Scientist: Which surface does the starting minibinder cover on this antitoxin from Gilliamella? The target sequence is: MNLSGQVKSITYLKNNTGEVMSKLAEDRQPLVITQNGEATAVLLEVSEYDRQMNTIAMLKRLVISGQQRQKGQSRSVDEVLDEILSKDNES
The starting binder is: SFSHEQKLEILAKFLMEKKGFSKKEVKKFVKLTKEVVASIEEVPVKDKNGNEVEVPDEGQLKKFLKLISIIMKNGITAEDIFKYVEEVKKQQ

Computed backbone of the complex, before any changes:
């Protein structure tokens, strides 16, 4: 059992549909559906899905910059982040 | 004004100050974000005859779910990030 997600079989969903849908609407947490022990679907309340897509789009804008064509720097995001996090403000 | 370094710094500061992330957690989160965003991009994969090849995307769903779980558990929202970005822009 993981800390951040719920995993239920499709049989569980079939047998507990109303409870699952009510909890999905209340908790707004993703529910992973398995068949034969494999994850095959994710259920997410629809407005929460919209919120998550908006959040990911914002994160993309901060992590992936398309505006670097003029700096001549080809450093990876990892290298830039390491530099930011390890700076001690030496100057 | 909107350098890549500045954007990453804003995100790192937001995560550490508002969400209690350690530097290590910030690195892992940014890496995960990169991987999820890259997996969303369409990659035209064709065989030598120009036919589209159906390539299974195993593990992409898992990374996507992991990112969403972290975002939801820590209350990370586009609105709060946007406010932080706007605040830094006012200083420019």

Colleague: Mostly a hydrophobic, largely helical stretch. Binder helices 1 and 2 cover target L59, L62, V63 and the later helix carrying V77, V80, L81, I84 and L85, with acidic D78 and D82 alongside. Binder helices 3 and 4 cover target Q52 to L59, and helix 3 also reaches P30 and V42. All structures and binding effects here are computed, and none of these binders has been made or tested.

Scientist: How does a candidate fare with L to G at position 8, E to I at 9 and L to R at 11?

Colleague: It gives a large predicted loss, with no reliable placement on the target. Binder L8 normally rests against target V63, V77 and V80, E9 against I84, and L11 against L59 and L62. Glycine removes a hydrophobic anchor and arginine brings charge to a greasy patch, so either could be responsible.

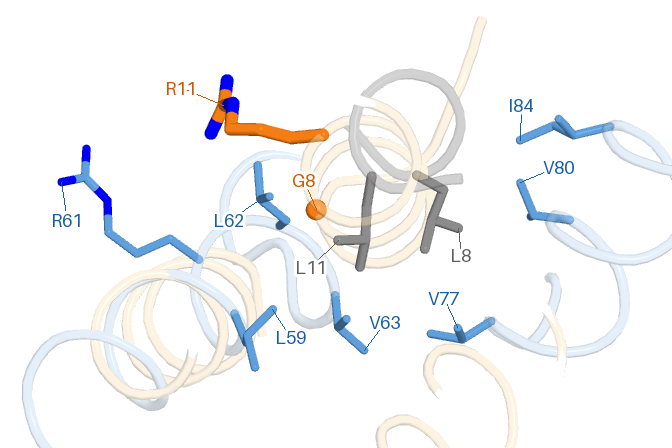
L to G at position 8 and L to R at 11, overlaid on the earlier pose near target L59, L62, V63 and V80, with old side chains gray, new ones orange and target residues blue. The close-ups each come from a single predicted structure, whose polar contacts are dashed; the text follows the consensus of the predictions, so the two can differ.

Scientist: What about F to L at position 2, K to Q at 7 and L to Y at 11?

Colleague: The modelled interface deteriorates sharply. Binder position 2 makes no lasting contact either way, and Q7 only grazes target L62, which lysine lay against. Y11 keeps target L59 and L62, but binder L8 loses V63 and I81 loses L59. The larger ring may disturb neighboring packing.

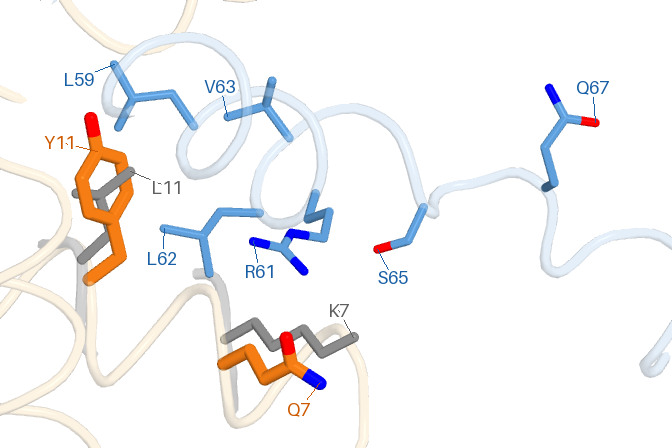
L to Y at position 11 and K to Q at 7, near target L59, L62 and V63.

Scientist: Next comes K to R at position 23, F to Y at 64 and I to M at 81.

Colleague: The prediction is essentially unchanged. Binder R23 adds hydrogen bonds to target D88 and N89, and M81 keeps the isoleucine's partners. However, binder Y64 loses target I56 and F82 loses M58, so the effects may cancel.

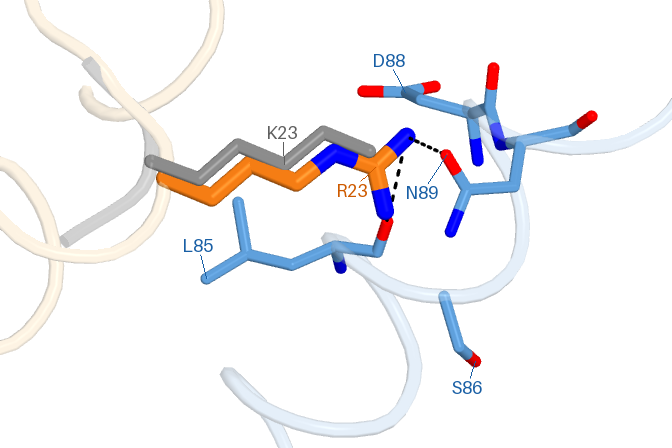
K to R at position 23, beside target L85, D88 and N89.

Scientist: And L to V at position 8, E to K at 9 and I to L at 76?

Colleague: This candidate comes out about level, so the start remains the running best. Binder V8 gives up target V63 and V77 but keeps V80 and reaches L81, suggesting that a smaller aliphatic group can serve. Binder K9 still lies against target I84 despite the reversed charge, and position 76 stays marginal.

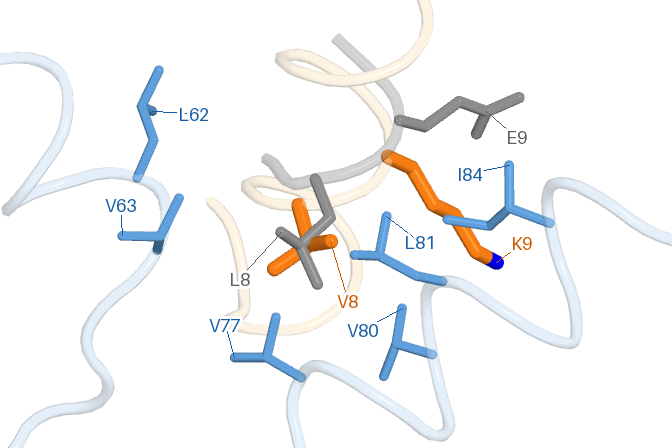
L to V at position 8 and E to K at 9, near target V80, L81 and I84.

Scientist: What follows from M to R at position 16, K to L at 62 and M to R at 72?

Colleague: A predicted gain, and all three substitutions enter the running best. Binder R16 trades contact with target L85 for a salt bridge to D88. Binder R72 gives up target P30 and Q52, but forms a salt bridge with E48 and hydrogen bonds to the backbone of D27 and R28. Binder L62 has no consistent partner. The arginines plausibly suit these acidic edges, though neither is tried alone.

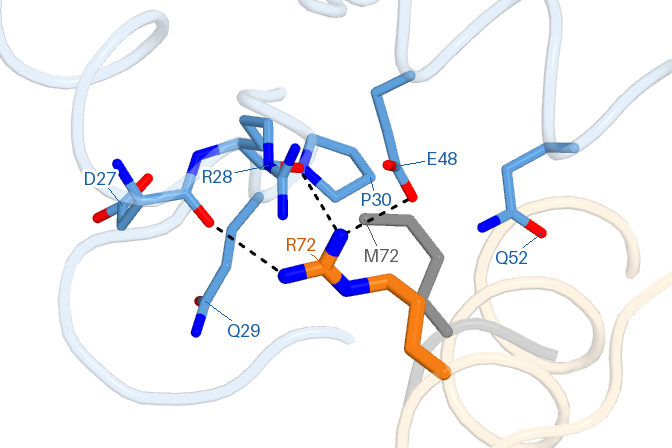
M to R at position 72, near target D27, R28, Q29 and E48.

Scientist: How about L to F at position 8, F to I at 29 and V to M at 85?

Colleague: That is a much poorer predicted binder. Binder F8 adds target V63 and M85 settles against L62, but I29 loses L59. Binder H4 also loses its hydrogen bond to the target V63 backbone, and V26 leaves L81. Crowding at 8 and a gap at 29 are both possible causes.

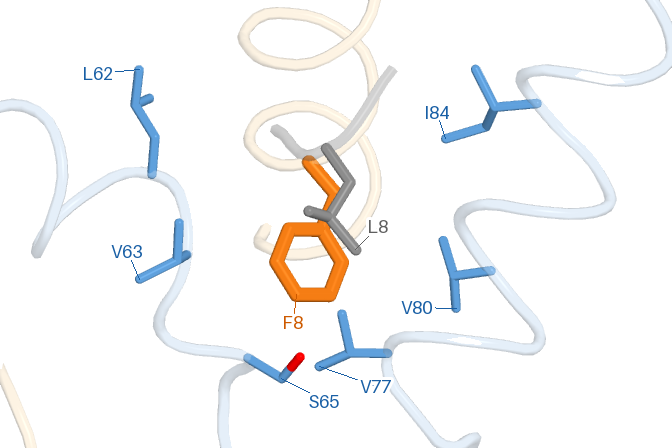
L to F at position 8, among target V63, V77 and V80.

Scientist: What does T to I at position 33 do alone?

Colleague: It leaves the prediction about where it is. Binder I33 keeps target L59 and adds V63, a reasonable hydrophobic match, but it is not carried forward from this candidate.

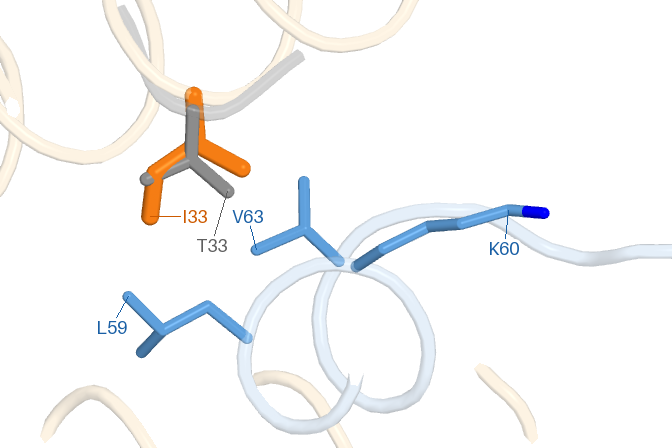
T to I at position 33, beside target L59 and V63.

Scientist: Now R to K at position 16, L to V at 61 and I to L at 68?

Colleague: The calculation disfavors them. Binder K16 retains the salt bridge to target D88, and L68 retains Q52. The clearest weakening is at binder position 61, where the shorter valine hardly reaches target V42, though that effect is not isolated.

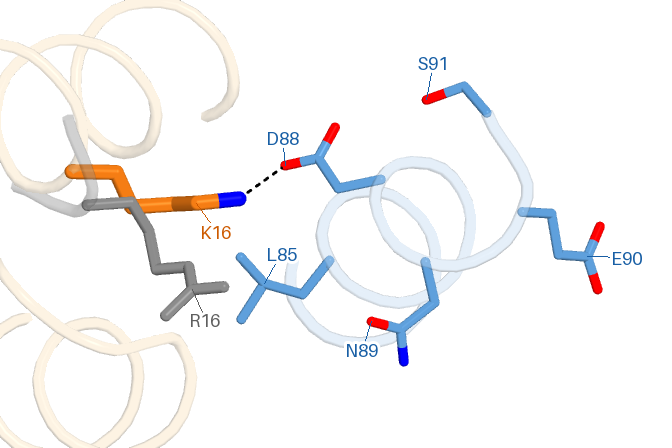
R to K at position 16, near target L85 and D88.

Scientist: What of V to L at position 26, L to M at 67 and I to Y at 71?

Colleague: The modelled interface deteriorates. Binder L26 keeps target L81 and L85, while M67 loses I56 and only brushes L59. Binder Y71 adds target I56 to T55 and L59, and V30 loses V63. The ring may fit poorly where a compact side chain sat.

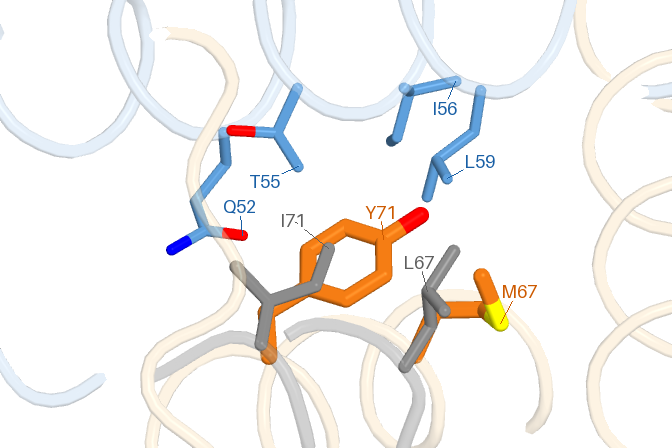
I to Y at position 71 and L to M at 67, near target T55, I56 and L59.

Scientist: Suppose V to L at position 26 comes with K to M at 34 and I to W at 71.

Colleague: The predicted loss is large, and the binder finds no convincing position. Methionine cannot replace the salt bridge from binder K34 to target D78, and tryptophan may crowd target T55 and L59. Binder L26, shared with the previous candidate, could also contribute.

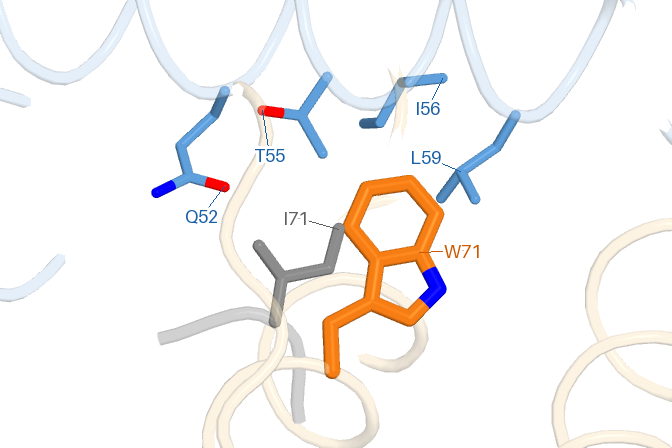
I to W at position 71, overlaid on the earlier pose near target T55, I56 and L59.

Scientist: And E to D at position 5, K to E at 27 and V to M at 37?

Colleague: This candidate is strongly disfavored by the calculation. Binder D5 keeps the salt bridge to target R75, and M37 adds I56 and I64. But binder E27 puts a negative charge beside target D82, formerly the lysine's salt-bridge partner. Repulsion is a likely contributor, and binder K23, V26 and T33 lose contacts too.

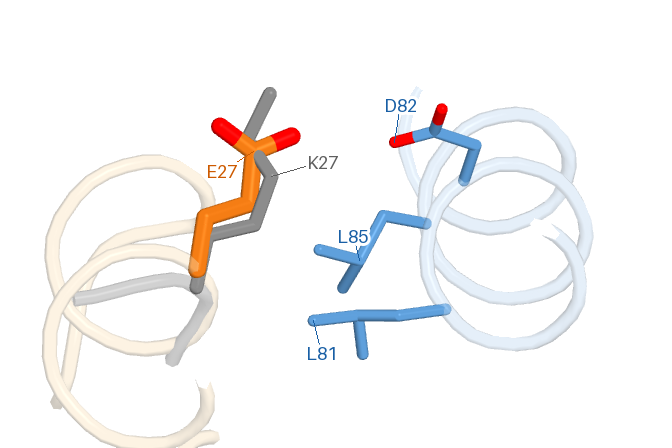
K to E at position 27, beside target L81, D82 and L85.

Scientist: What about just F to Y at position 82?

Colleague: There is no appreciable predicted change. Either binder ring lies against target M58, and the hydroxyl finds no evident partner.

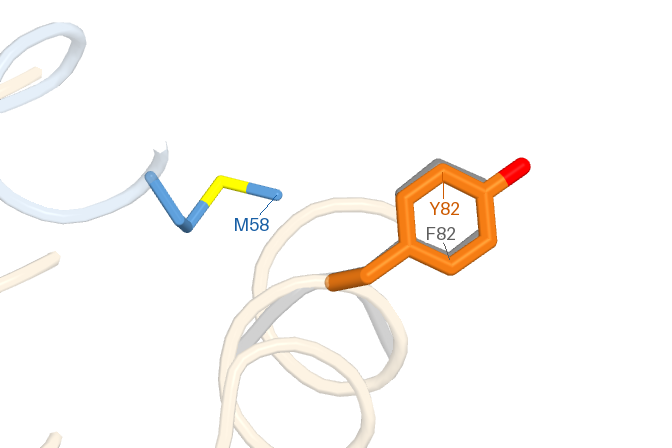
F to Y at position 82, beside target M58.

Scientist: Take L to Y at position 8, V to I at 30 and L to V at 61.

Colleague: The result is a poorer predicted binder. Binder Y8 adds target V63 and L81, but I30 loses V63 and V61 again scarcely meets V42. New polar contacts appear, including binder K31 with target D78, while binder H4 loses its hydrogen bond and V26 loses target L81.

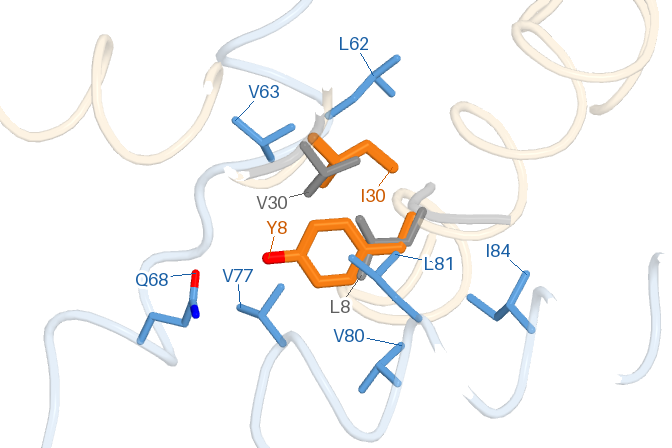
L to Y at position 8 and V to I at 30, near target V63, V77, V80 and L81.

Scientist: How does E to I at position 5 fare?

Colleague: The modelled interface holds about steady. Binder I5 keeps target V80 and gives up the salt bridge to R75, which therefore seems dispensable.

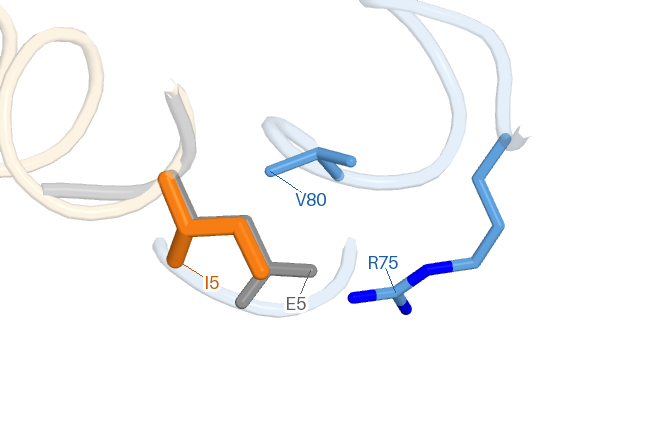
E to I at position 5, near target R75 and V80.

Scientist: And L to Y at position 8 by itself?

Colleague: It brings a predicted loss. Binder Y8 hydrogen-bonds to the target V63 backbone but leaves V77. As in both earlier candidates with a ring here, binder H4 loses its own bond to that backbone and V26 loses target L81. I infer that an aromatic group shifts the surrounding fit, outweighing its new contacts.

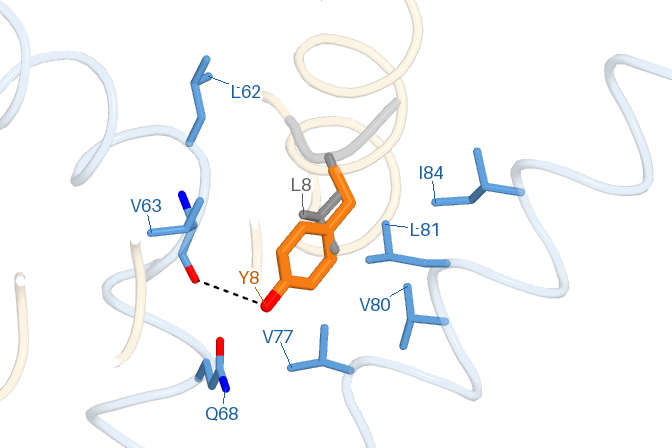
L to Y at position 8, near target V63, V77 and V80.

Scientist: What happens with V to I at position 26, L to R at 67 and I to V at 76?

Colleague: The calculation heavily disfavors this candidate and yields no dependable complex. Binder R67 would put charge where leucine meets hydrophobic target I56, a plausible cause. Still, binder I26 adds bulk by target L81 and L85, and V76 shortens a side chain that already hardly reaches T55.

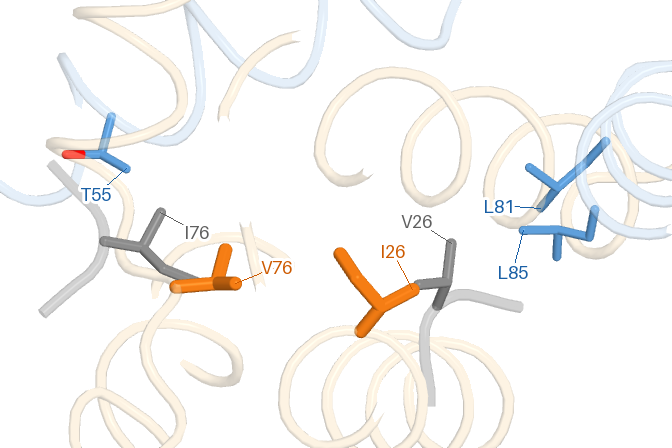
V to I at position 26 and I to V at 76, overlaid on the earlier pose near target T55, L81 and L85.

Scientist: Consider K to R at position 7, T to I at 33 and L to V at 65.

Colleague: The modelled interface improves, and this becomes the running best. Binder R7 keeps target L62 and adds a hydrogen bond to the R61 backbone, while I33 again adds V63. Binder V65 swaps target P30 for V32 and keeps V42, as binder L61 gains target A39 and A41. Since I33 alone is neutral, the benefit probably involves the other substitutions or the combination.

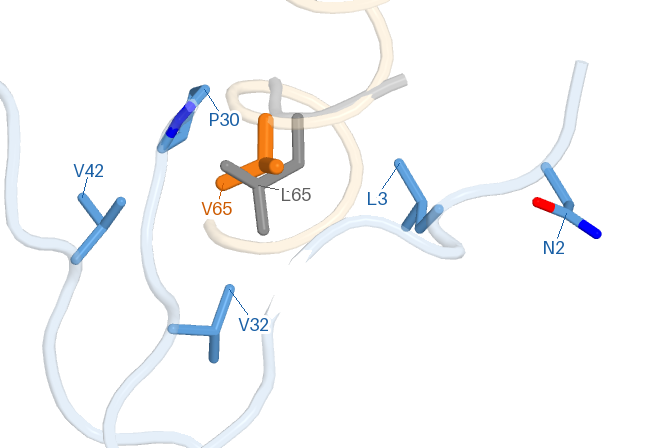
L to V at position 65, near target P30, V32 and V42.

Scientist: What about S to N at position 69?

Colleague: It makes a better predicted binder and is carried forward. The binder's serine has no stable partner, whereas N69 hydrogen-bonds to target Q6 and rests against M1, which binder K66 now also meets. The longer amide appears to extend the interface to the target's N-terminal segment.

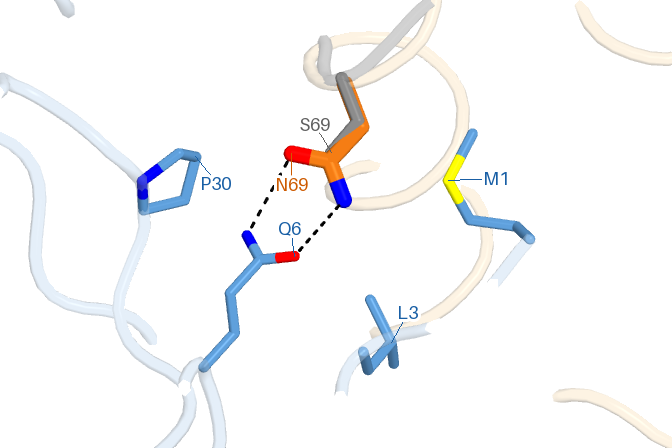
S to N at position 69, near target M1 and Q6.

Scientist: And L to K at position 11, K to D at 34 and E to L at 41?

Colleague: They produce a large predicted loss, with no trustworthy binding arrangement. Binder K11 would bring charge to target L59 and L62, D34 would face the like charge of D78, and L41 cannot keep the glutamate's salt bridge to K60. Their shares cannot be separated.

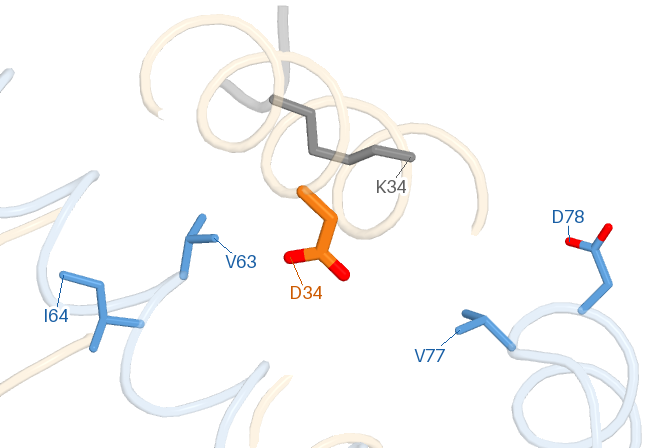
K to D at position 34, near target V63, V77 and D78.

Scientist: Which design is best overall?

Colleague: The one with R7, R16, I33, L62, V65, N69 and R72, a far better predicted binder than the start, with a confidently modelled interface. Its sequence is: SFSHEQRLEILAKFLREKKGFSKKEVKKFVKLIKEVVASIEEVPVKDKNGNEVEVPDEGQLLKFVKLINIIRKNGITAEDIFKYVEEVKKQQ

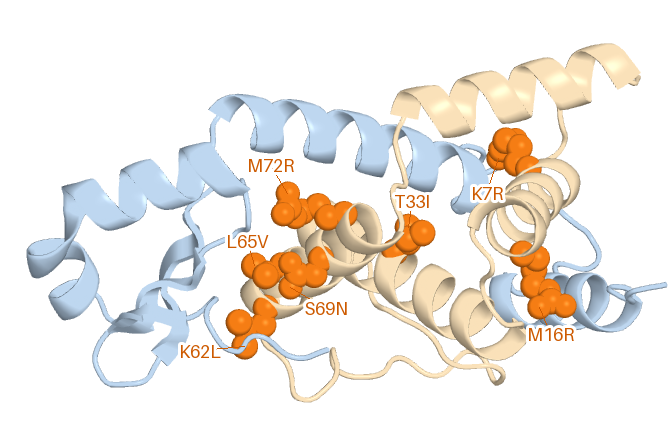
The final complex, with the target pale blue, the binder pale orange and side chains that differ from the start as orange spheres.

Scientist: So what does this target want from a binder?

Colleague: The predictions favor a hydrophobic center of modest aliphatic side chains: binder L8, L11, V26 and V30 over the surface from target L59 to L85, and L67 and I71 against T55, I56 and L59. Binder F29 and F64 supply rings there, while L61 and V65 cover target V42.

Around that center, they favor positive binder residues at 16, 27, 34 and 72, facing target D88, D82, D78 and E48. The best design also uses R7 to bond to the target backbone and N69 to reach target Q6.

They argue against tyrosine at binder position 8. With less certainty, because the substitutions come in groups, they also disfavor glycine or phenylalanine at 8, rings at 11 or 71, charge at 11 or 67, extra bulk at 26, valine at 61 and acids at 27 or 34.